# Tuning an antibody against a helical protein surface

An aspartate, caught between an arginine and a lysine of the starting antibody, is the most distinctive residue of this site. It belongs to a homeodomain phBC6A51-type domain-containing protein from the Microgenomates group. All structures and binding changes here are computed, not measured.

Target: MDTDSKREETKIKICDFLKQGMFKKDASKMSGISEDTYLRWYKEDTDFADRVEASILEYKQSLIINLTQASITNPRIALEILRTRWAKEWEPSNLREAERAERLLTWV

Starting antibody Fv: VH: EVKLVESGGGLVKPGGSLKLSCAASGFILSSHSMSWVRQTPEKRLEWVVSIYTEGIANYLDSVKGRFTVSRDNARNILYLQMTSLRSEDTAMYFCARWNLSTDSYVRAMDVWGAGTSVTVSS VL: DVLMTQTPLSLPVSLGDQASISCRSSQTLLTSTGKNKLDWFLQKPGQSPKLLIYKASTRASGVPDRFSGSGSGTDFTLKISRVEAEDLGVYYCFQNSYYPFTFGGGTKLEIK

Predicted starting complex, target first:
Amino acid sequence: MDTDSKREETKIKICDFLKQGMFKKDASKMSGISEDTYLRWYKEDTDFADRVEASILEYKQSLIINLTQASITNPRIALEILRTRWAKEWEPSNLREAERAERLLTWV
Amino acid sequence: EVKLVESGGGLVKPGGSLKLSCAASGFILSSHSMSWVRQTPEKRLEWVVSIYTEGIANYLDSVKGRFTVSRDNARNILYLQMTSLRSEDTAMYFCARWNLSTDSYVRAMDVWGAGTSVTVSS
Amino acid sequence: DVLMTQTPLSLPVSLGDQASISCRSSQTLLTSTGKNKLDWFLQKPGQSPKLLIYKASTRASGVPDRFSGSGSGTDFTLKISRVEAEDLGVYYCFQNSYYPFTFGGGTKLEIK
């Protein structure tokens, strides 16, 4: 197997790990390359960069689907989705500044 | 509605600096790679820079070291800081959003702003 | 750098005609995973470019089916089956397989 074929197999492995929700650093390590090699390939290989970002997006989409399904039977989850996506509509306007200030004070 | 609005262009002397802004609405800027593309007075299009969601950027060689792309994710604004400007940098500057296809694993510049004009002349 | 050569530079047509625009790249745009990273844009007078075709042959959302893209590797074609007034403007091909990303020089579609 030549160097290009080995690199392609490694890129496939990285993307498969990313589709499962692994962080980029860990996906690279589990696939047998350094973070520096990963960043170089990402910057230089436009097809790899596209595949990496699509793989992460697929994972994100799967989580949204799962969260939406869970919201059918759990009103707290439905409310959290609404407050995340339509925050202005679902927070009382007279409390918005106080809640925003408190969130700033409690961030870590 | 997905929209991009550029601003900050103007007339500047060679060696000068400008900072362009691209205000995004209708989508989360940090979720997409973004580019600046310029159109010369001769109507040629030239890719200038792309910035990826993790902040890695690739530049056209002739602007490397002079131009810096950045984002303010809280304000949903993309910037292009231009320094050491030359007459050949004269162009209409567009910001563009890349949209990613999970079906085919390619991306394309699907939304462009109207552009902001930069003129570098003595 | 990948040179993108468009022909013709100007394409005068009558409304209802078929139009064909060629784009040739100095290097193959076909990736190791079998994708042609070649896009087509239309810039109407006074407007910014708009995406028509990506991946050589896939129409962007909202693009009428009278637009079709074809080709692979280094030779690509955009066809308009029946030109309408709204199709007039400058067409650009664009490659994003290799940095720097590069555009063709443009083809102006105009009325005879």

H: and L: mark the antibody's heavy and light chains, each numbered sequentially, and unprefixed residues are the target's. The aspartate is D50, and its partners are H:R107 and L:K37. The heavy chain also covers Y42, A54 and L57, while the light chain meets T46 and D47. Each mutant is compared with the parent, the best design so far.

1. Q: If we make H:Y52R and H:E54D, do we lose predicted affinity? A: No, it holds about level. In CDR-H2, the arginine rests against Y42 as the tyrosine did and adds a hydrogen bond to its backbone. H:D54 keeps the salt bridge to K24 and also hydrogen-bonds to Y42. Lost contacts with K43 and the A49 backbone may offset these gains. The parent stays.

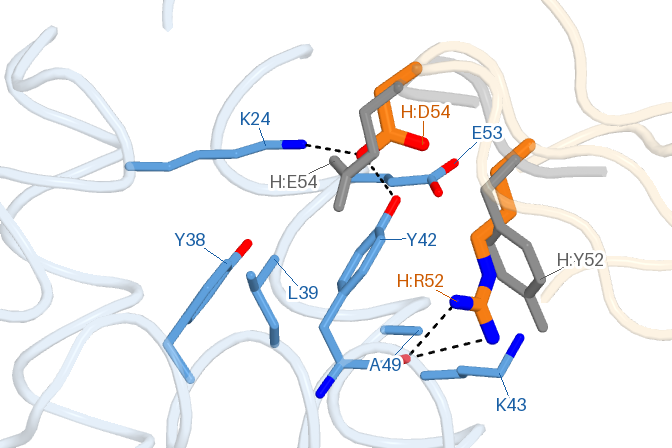
H:Y52R and H:E54D near K24, Y42 and E53, with old side chains gray, new ones orange and target residues blue. Throughout, dashed lines are the polar contacts of just the one model drawn; only those that persist from model to model count as bonds in the text.

2. Q: How do H:Y52R and H:T102L change predicted binding? A: They boost it. This time H:R52 reaches beyond Y42 to A49 and forms salt bridges with D50 and E53. In CDR-H3, the leucine trades threonine's contact with E58 for A54 and keeps L57, a sensible nonpolar match. Either substitution could be responsible, and both carry forward.

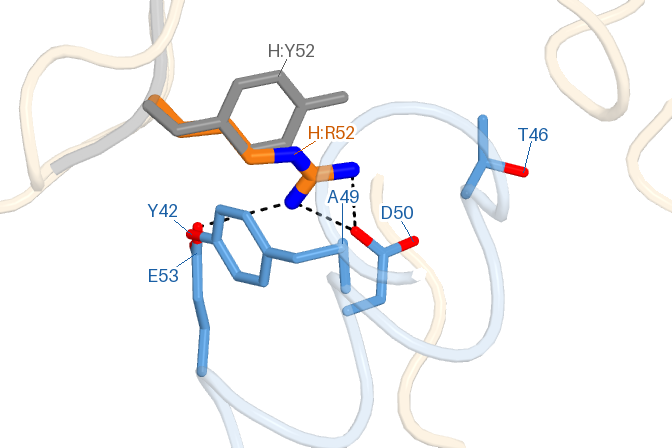
H:Y52R with Y42, A49, D50 and E53.

3. Q: Is H:T53K predicted to bind better than the parent, worse, or the same? A: About the same. The CDR-H2 threonine only grazes E53, and the lysine finds no lasting partner, while H:R52 loses its bridge to D50. Merely placing a positive charge near an acid seems insufficient, and H:T53 stays.

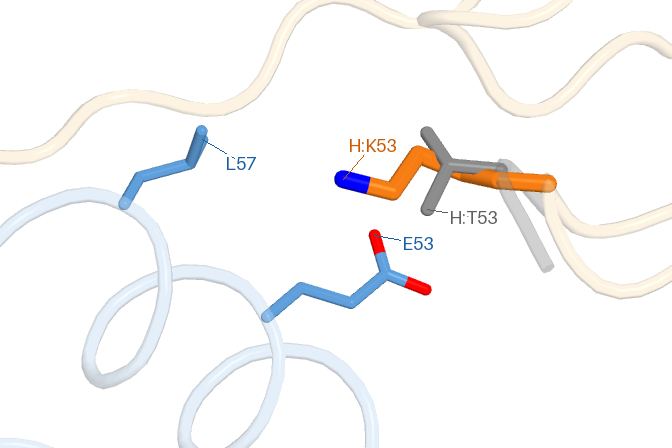
H:T53K near E53 and L57.

4. Q: Are H:R52Y and H:L102R likely to strengthen binding? A: No, they are predicted to weaken it. The tyrosine touches only Y42, giving up the bridges to D50 and E53. H:R102 leaves A54 and L57 without settling elsewhere. The pose also shifts and H:Y105 loses its hydrogen bond to K19, so the cost cannot be pinned on one substitution. Both are dropped.

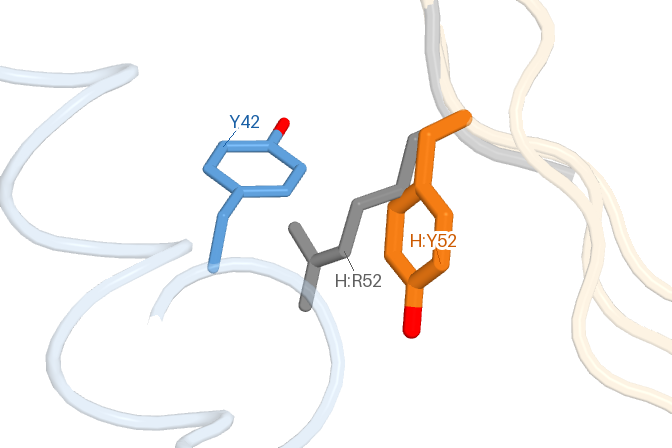
H:R52Y beside Y42, with the old binder laid onto the new pose.

5. Q: Are H:R52F and H:A57P a predicted upgrade? A: No, they are a sideways move. Phenylalanine loses the arginine's salt bridges and hardly reaches Y42. Proline, which has no backbone NH, loses the hydrogen bond between H:A57 and K43. H:L100 gains contact with L57 and L:K37 with T46, but the contacts do not really explain why so much loss is tolerated. The parent stays.

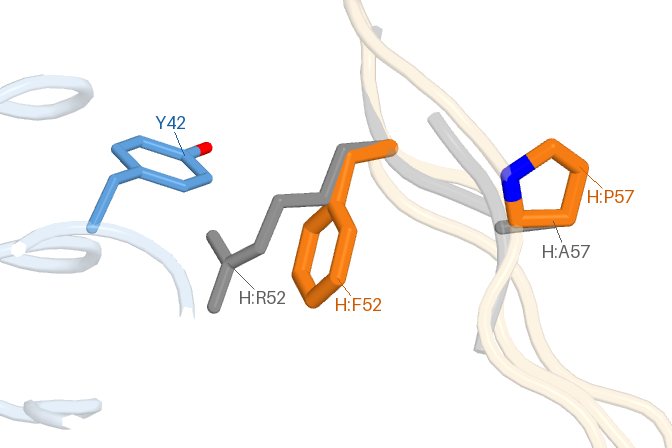
H:R52F and H:A57P near Y42, with the old binder laid onto the new pose.

6. Q: Do H:I56T and L:T33Q compromise modelled binding? A: No, they roughly match the parent. H:T56 keeps the isoleucine's contact with Y42 and adds K43. In CDR-L1, the longer glutamine still lies against R51 but loses the hydrogen bond to D47, and nearby links to D47 and E8 go too. Neither substitution is kept.

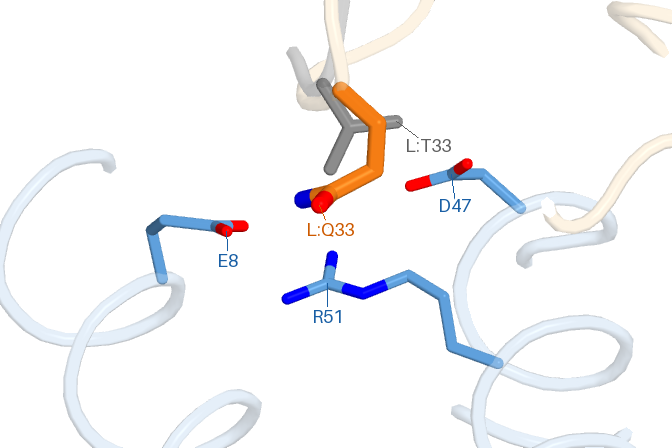
L:T33Q near E8, D47 and R51, with the old binder laid onto the new pose.

7. Q: If we make L:K37R, do we lose predicted affinity? A: No, we gain it. The CDR-L1 lysine bridges to D50 and hydrogen-bonds to T46, whereas arginine bridges to both D47 and D50. Its broad guanidinium group probably suits this pair of acids better. T46 loses its bonds to the lysine and the CDR-L3 backbone but finds a new partner in H:R52. This mutant becomes the parent.

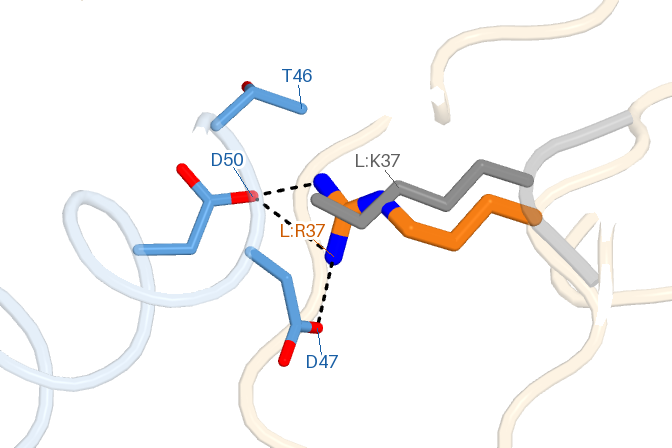
L:K37R with T46, D47 and D50.

8. Q: What does H:I56V do to predicted binding? A: It leaves it about as it is. Valine is one carbon shorter, yet it lies against Y42 and K43 just as isoleucine does in this parent. That carbon appears to add little, and H:I56 remains.

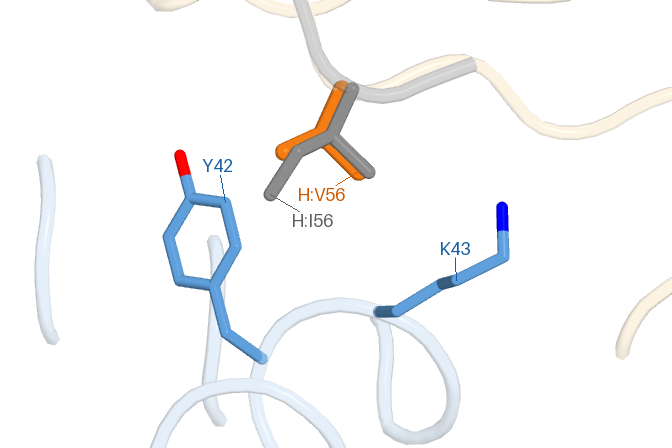
H:I56V against Y42 and K43.

9. Q: Is H:W98R better, worse or the same for computed binding? A: Better. The CDR-H3 tryptophan has no steady contact with the target, and the arginine only brushes T46 and D50. Such light contact hardly explains the gain, though extra positive charge close to the acidic patch may help. H:R98 carries forward.

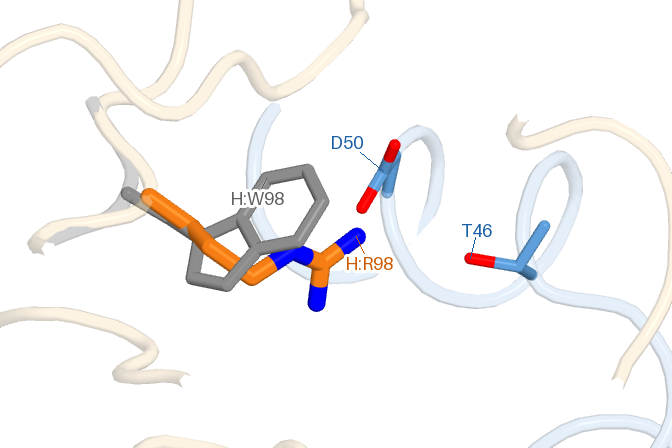
H:W98R near T46 and D50.

10. Q: Are L:Y99L and L:F101W likely to strengthen binding? A: No, the prediction is roughly neutral. In CDR-L3, leucine keeps the tyrosine's contact with E44 but loses T46. Tryptophan covers T46 as phenylalanine did and adds a hydrogen bond. H:R98 gains a bridge to D50, but H:R52 lets go of T46, suggesting an exchange of partners with little net benefit. The parent stays.

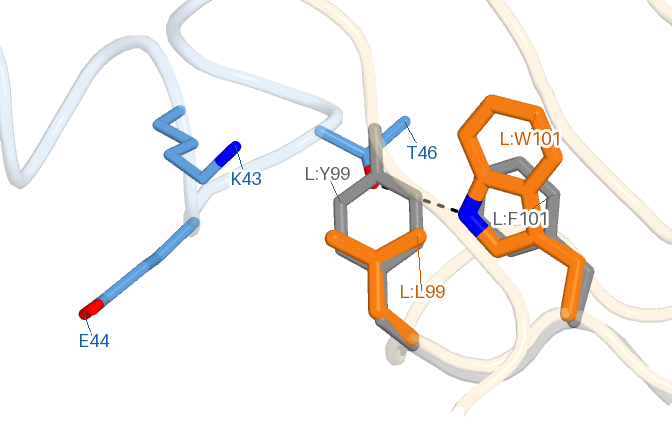
L:Y99L and L:F101W near K43, E44 and T46.

11. Q: Is H:R52S an upgrade in predicted binding? A: No, it is a downgrade. Serine retains only the Y42 contact, losing A49, the hydrogen bonds to T46 and the bridges to D50 and E53. This lone substitution shows that arginine contributes in this parent, probably through both reach and charge. The earlier tolerance of phenylalanine alongside H:A57P cautions against calling it indispensable. H:R52 stays.

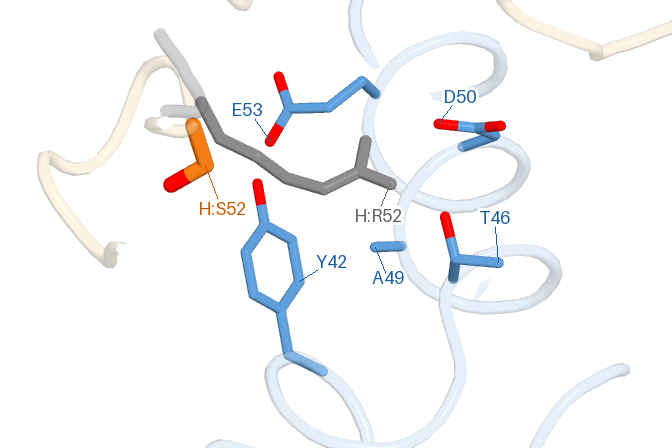
H:R52S with Y42, T46, D50 and E53.

12. Q: Do H:Y105G and L:F101W compromise predicted binding? A: No, they about match the parent. The CDR-H3 tyrosine spans K19, R51, A54 and E58, hydrogen-bonding to K19 and E58, while glycine barely reaches the surface. L:W101 again bonds to T46 as H:R52 releases it, and H:R98 again bridges to D50. Either these changes compensate or the tyrosine matters less than its contacts suggest. Neither substitution is kept.

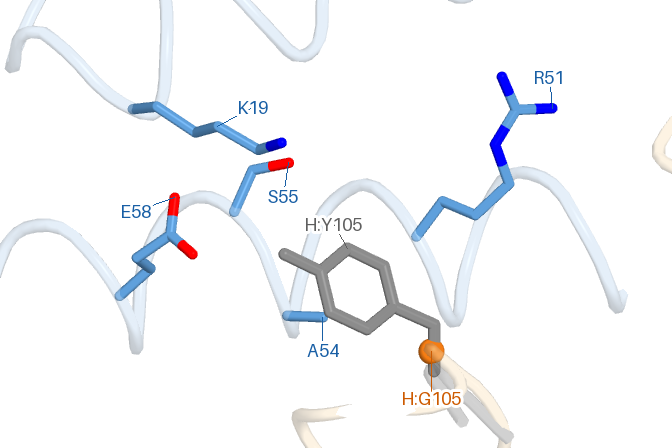
H:Y105G near K19, R51, A54 and E58.

13. Q: If we make H:L102F and H:Y105H, does modelled affinity fall? A: No, it is roughly kept. Phenylalanine stays on L57 but swaps A54 for E58. Histidine keeps only the A54 contact, giving up the tyrosine's hydrogen bonds. Those bonds again look expendable, perhaps because water can satisfy the same charged groups. The parent stays.

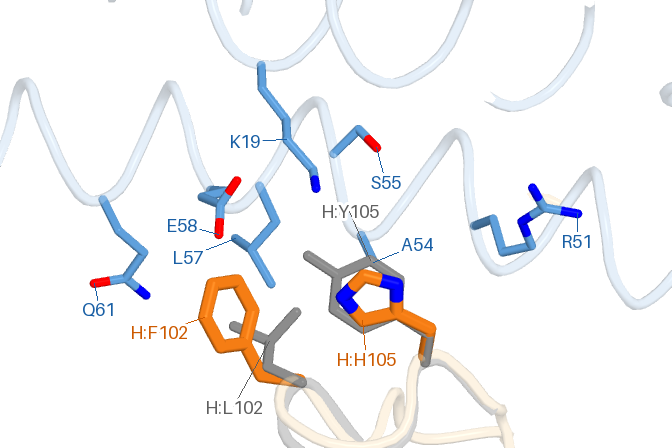
H:L102F and H:Y105H near K19, A54, L57 and E58.

14. Q: How do H:T53L and L:T33S affect predicted binding? A: They improve it. H:L53 only skims E53, like the threonine before it, and L:S33 preserves the hydrogen bond to D47 and the contact with R51. The only new interaction brings L:K35 near the like-charged R51, so the contacts do not explain the gain, and neither substitution can take sole credit. Both are kept.

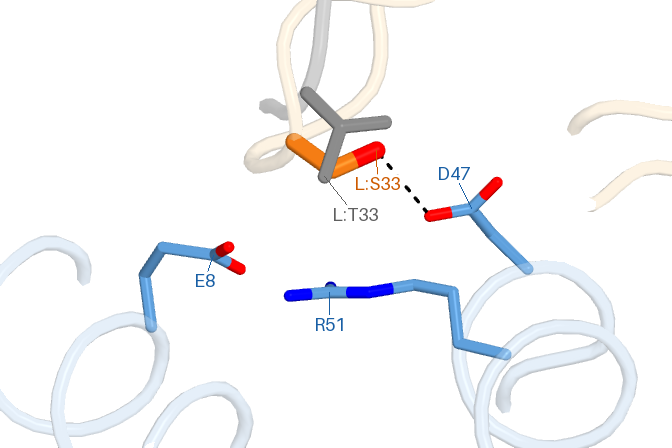
L:T33S with E8, D47 and R51.

That last mutant is the best overall, carrying H:Y52R, H:T53L, H:W98R, H:T102L, L:T33S and L:K37R. It is predicted to bind far better than the starting antibody, with a confidently modelled interface.

Final antibody Fv: VH: EVKLVESGGGLVKPGGSLKLSCAASGFILSSHSMSWVRQTPEKRLEWVVSIRLEGIANYLDSVKGRFTVSRDNARNILYLQMTSLRSEDTAMYFCARRNLSLDSYVRAMDVWGAGTSVTVSS VL: DVLMTQTPLSLPVSLGDQASISCRSSQTLLTSSGKNRLDWFLQKPGQSPKLLIYKASTRASGVPDRFSGSGSGTDFTLKISRVEAEDLGVYYCFQNSYYPFTFGGGTKLEIK

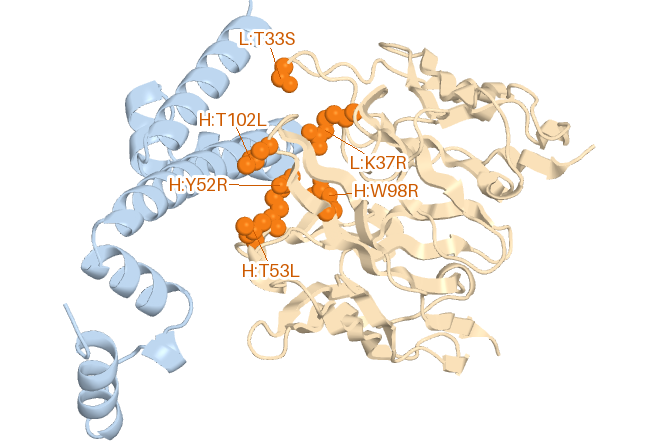
The final complex, with the target pale blue, the antibody pale orange and side chains that differ from the start as orange spheres.

## What this target wants

The predictions favor long, positively charged side chains around D47, D50 and E53. Arginine at L:37, H:52 and H:98 has support from single substitutions, and H:R107 bridges to the same patch throughout much of the series.

Around that core, the favored design places leucines at H:100 and H:102 over the A54 and L57 surface, a small hydroxyl side chain at L:33 for D47, and an acid at H:54 for K24. Aromatics at L:99 and L:101 cover T46. These choices were not tested alone, so they are less certain. H:56 accepts several β-branched residues against Y42 and K43, and H:105 is tolerant in the pairs tried.

The predictions argue against shrinking H:52 to serine, or pairing tyrosine there with arginine at H:102. They also give no reason to add charge indiscriminately, since lysine at H:53 brings no gain.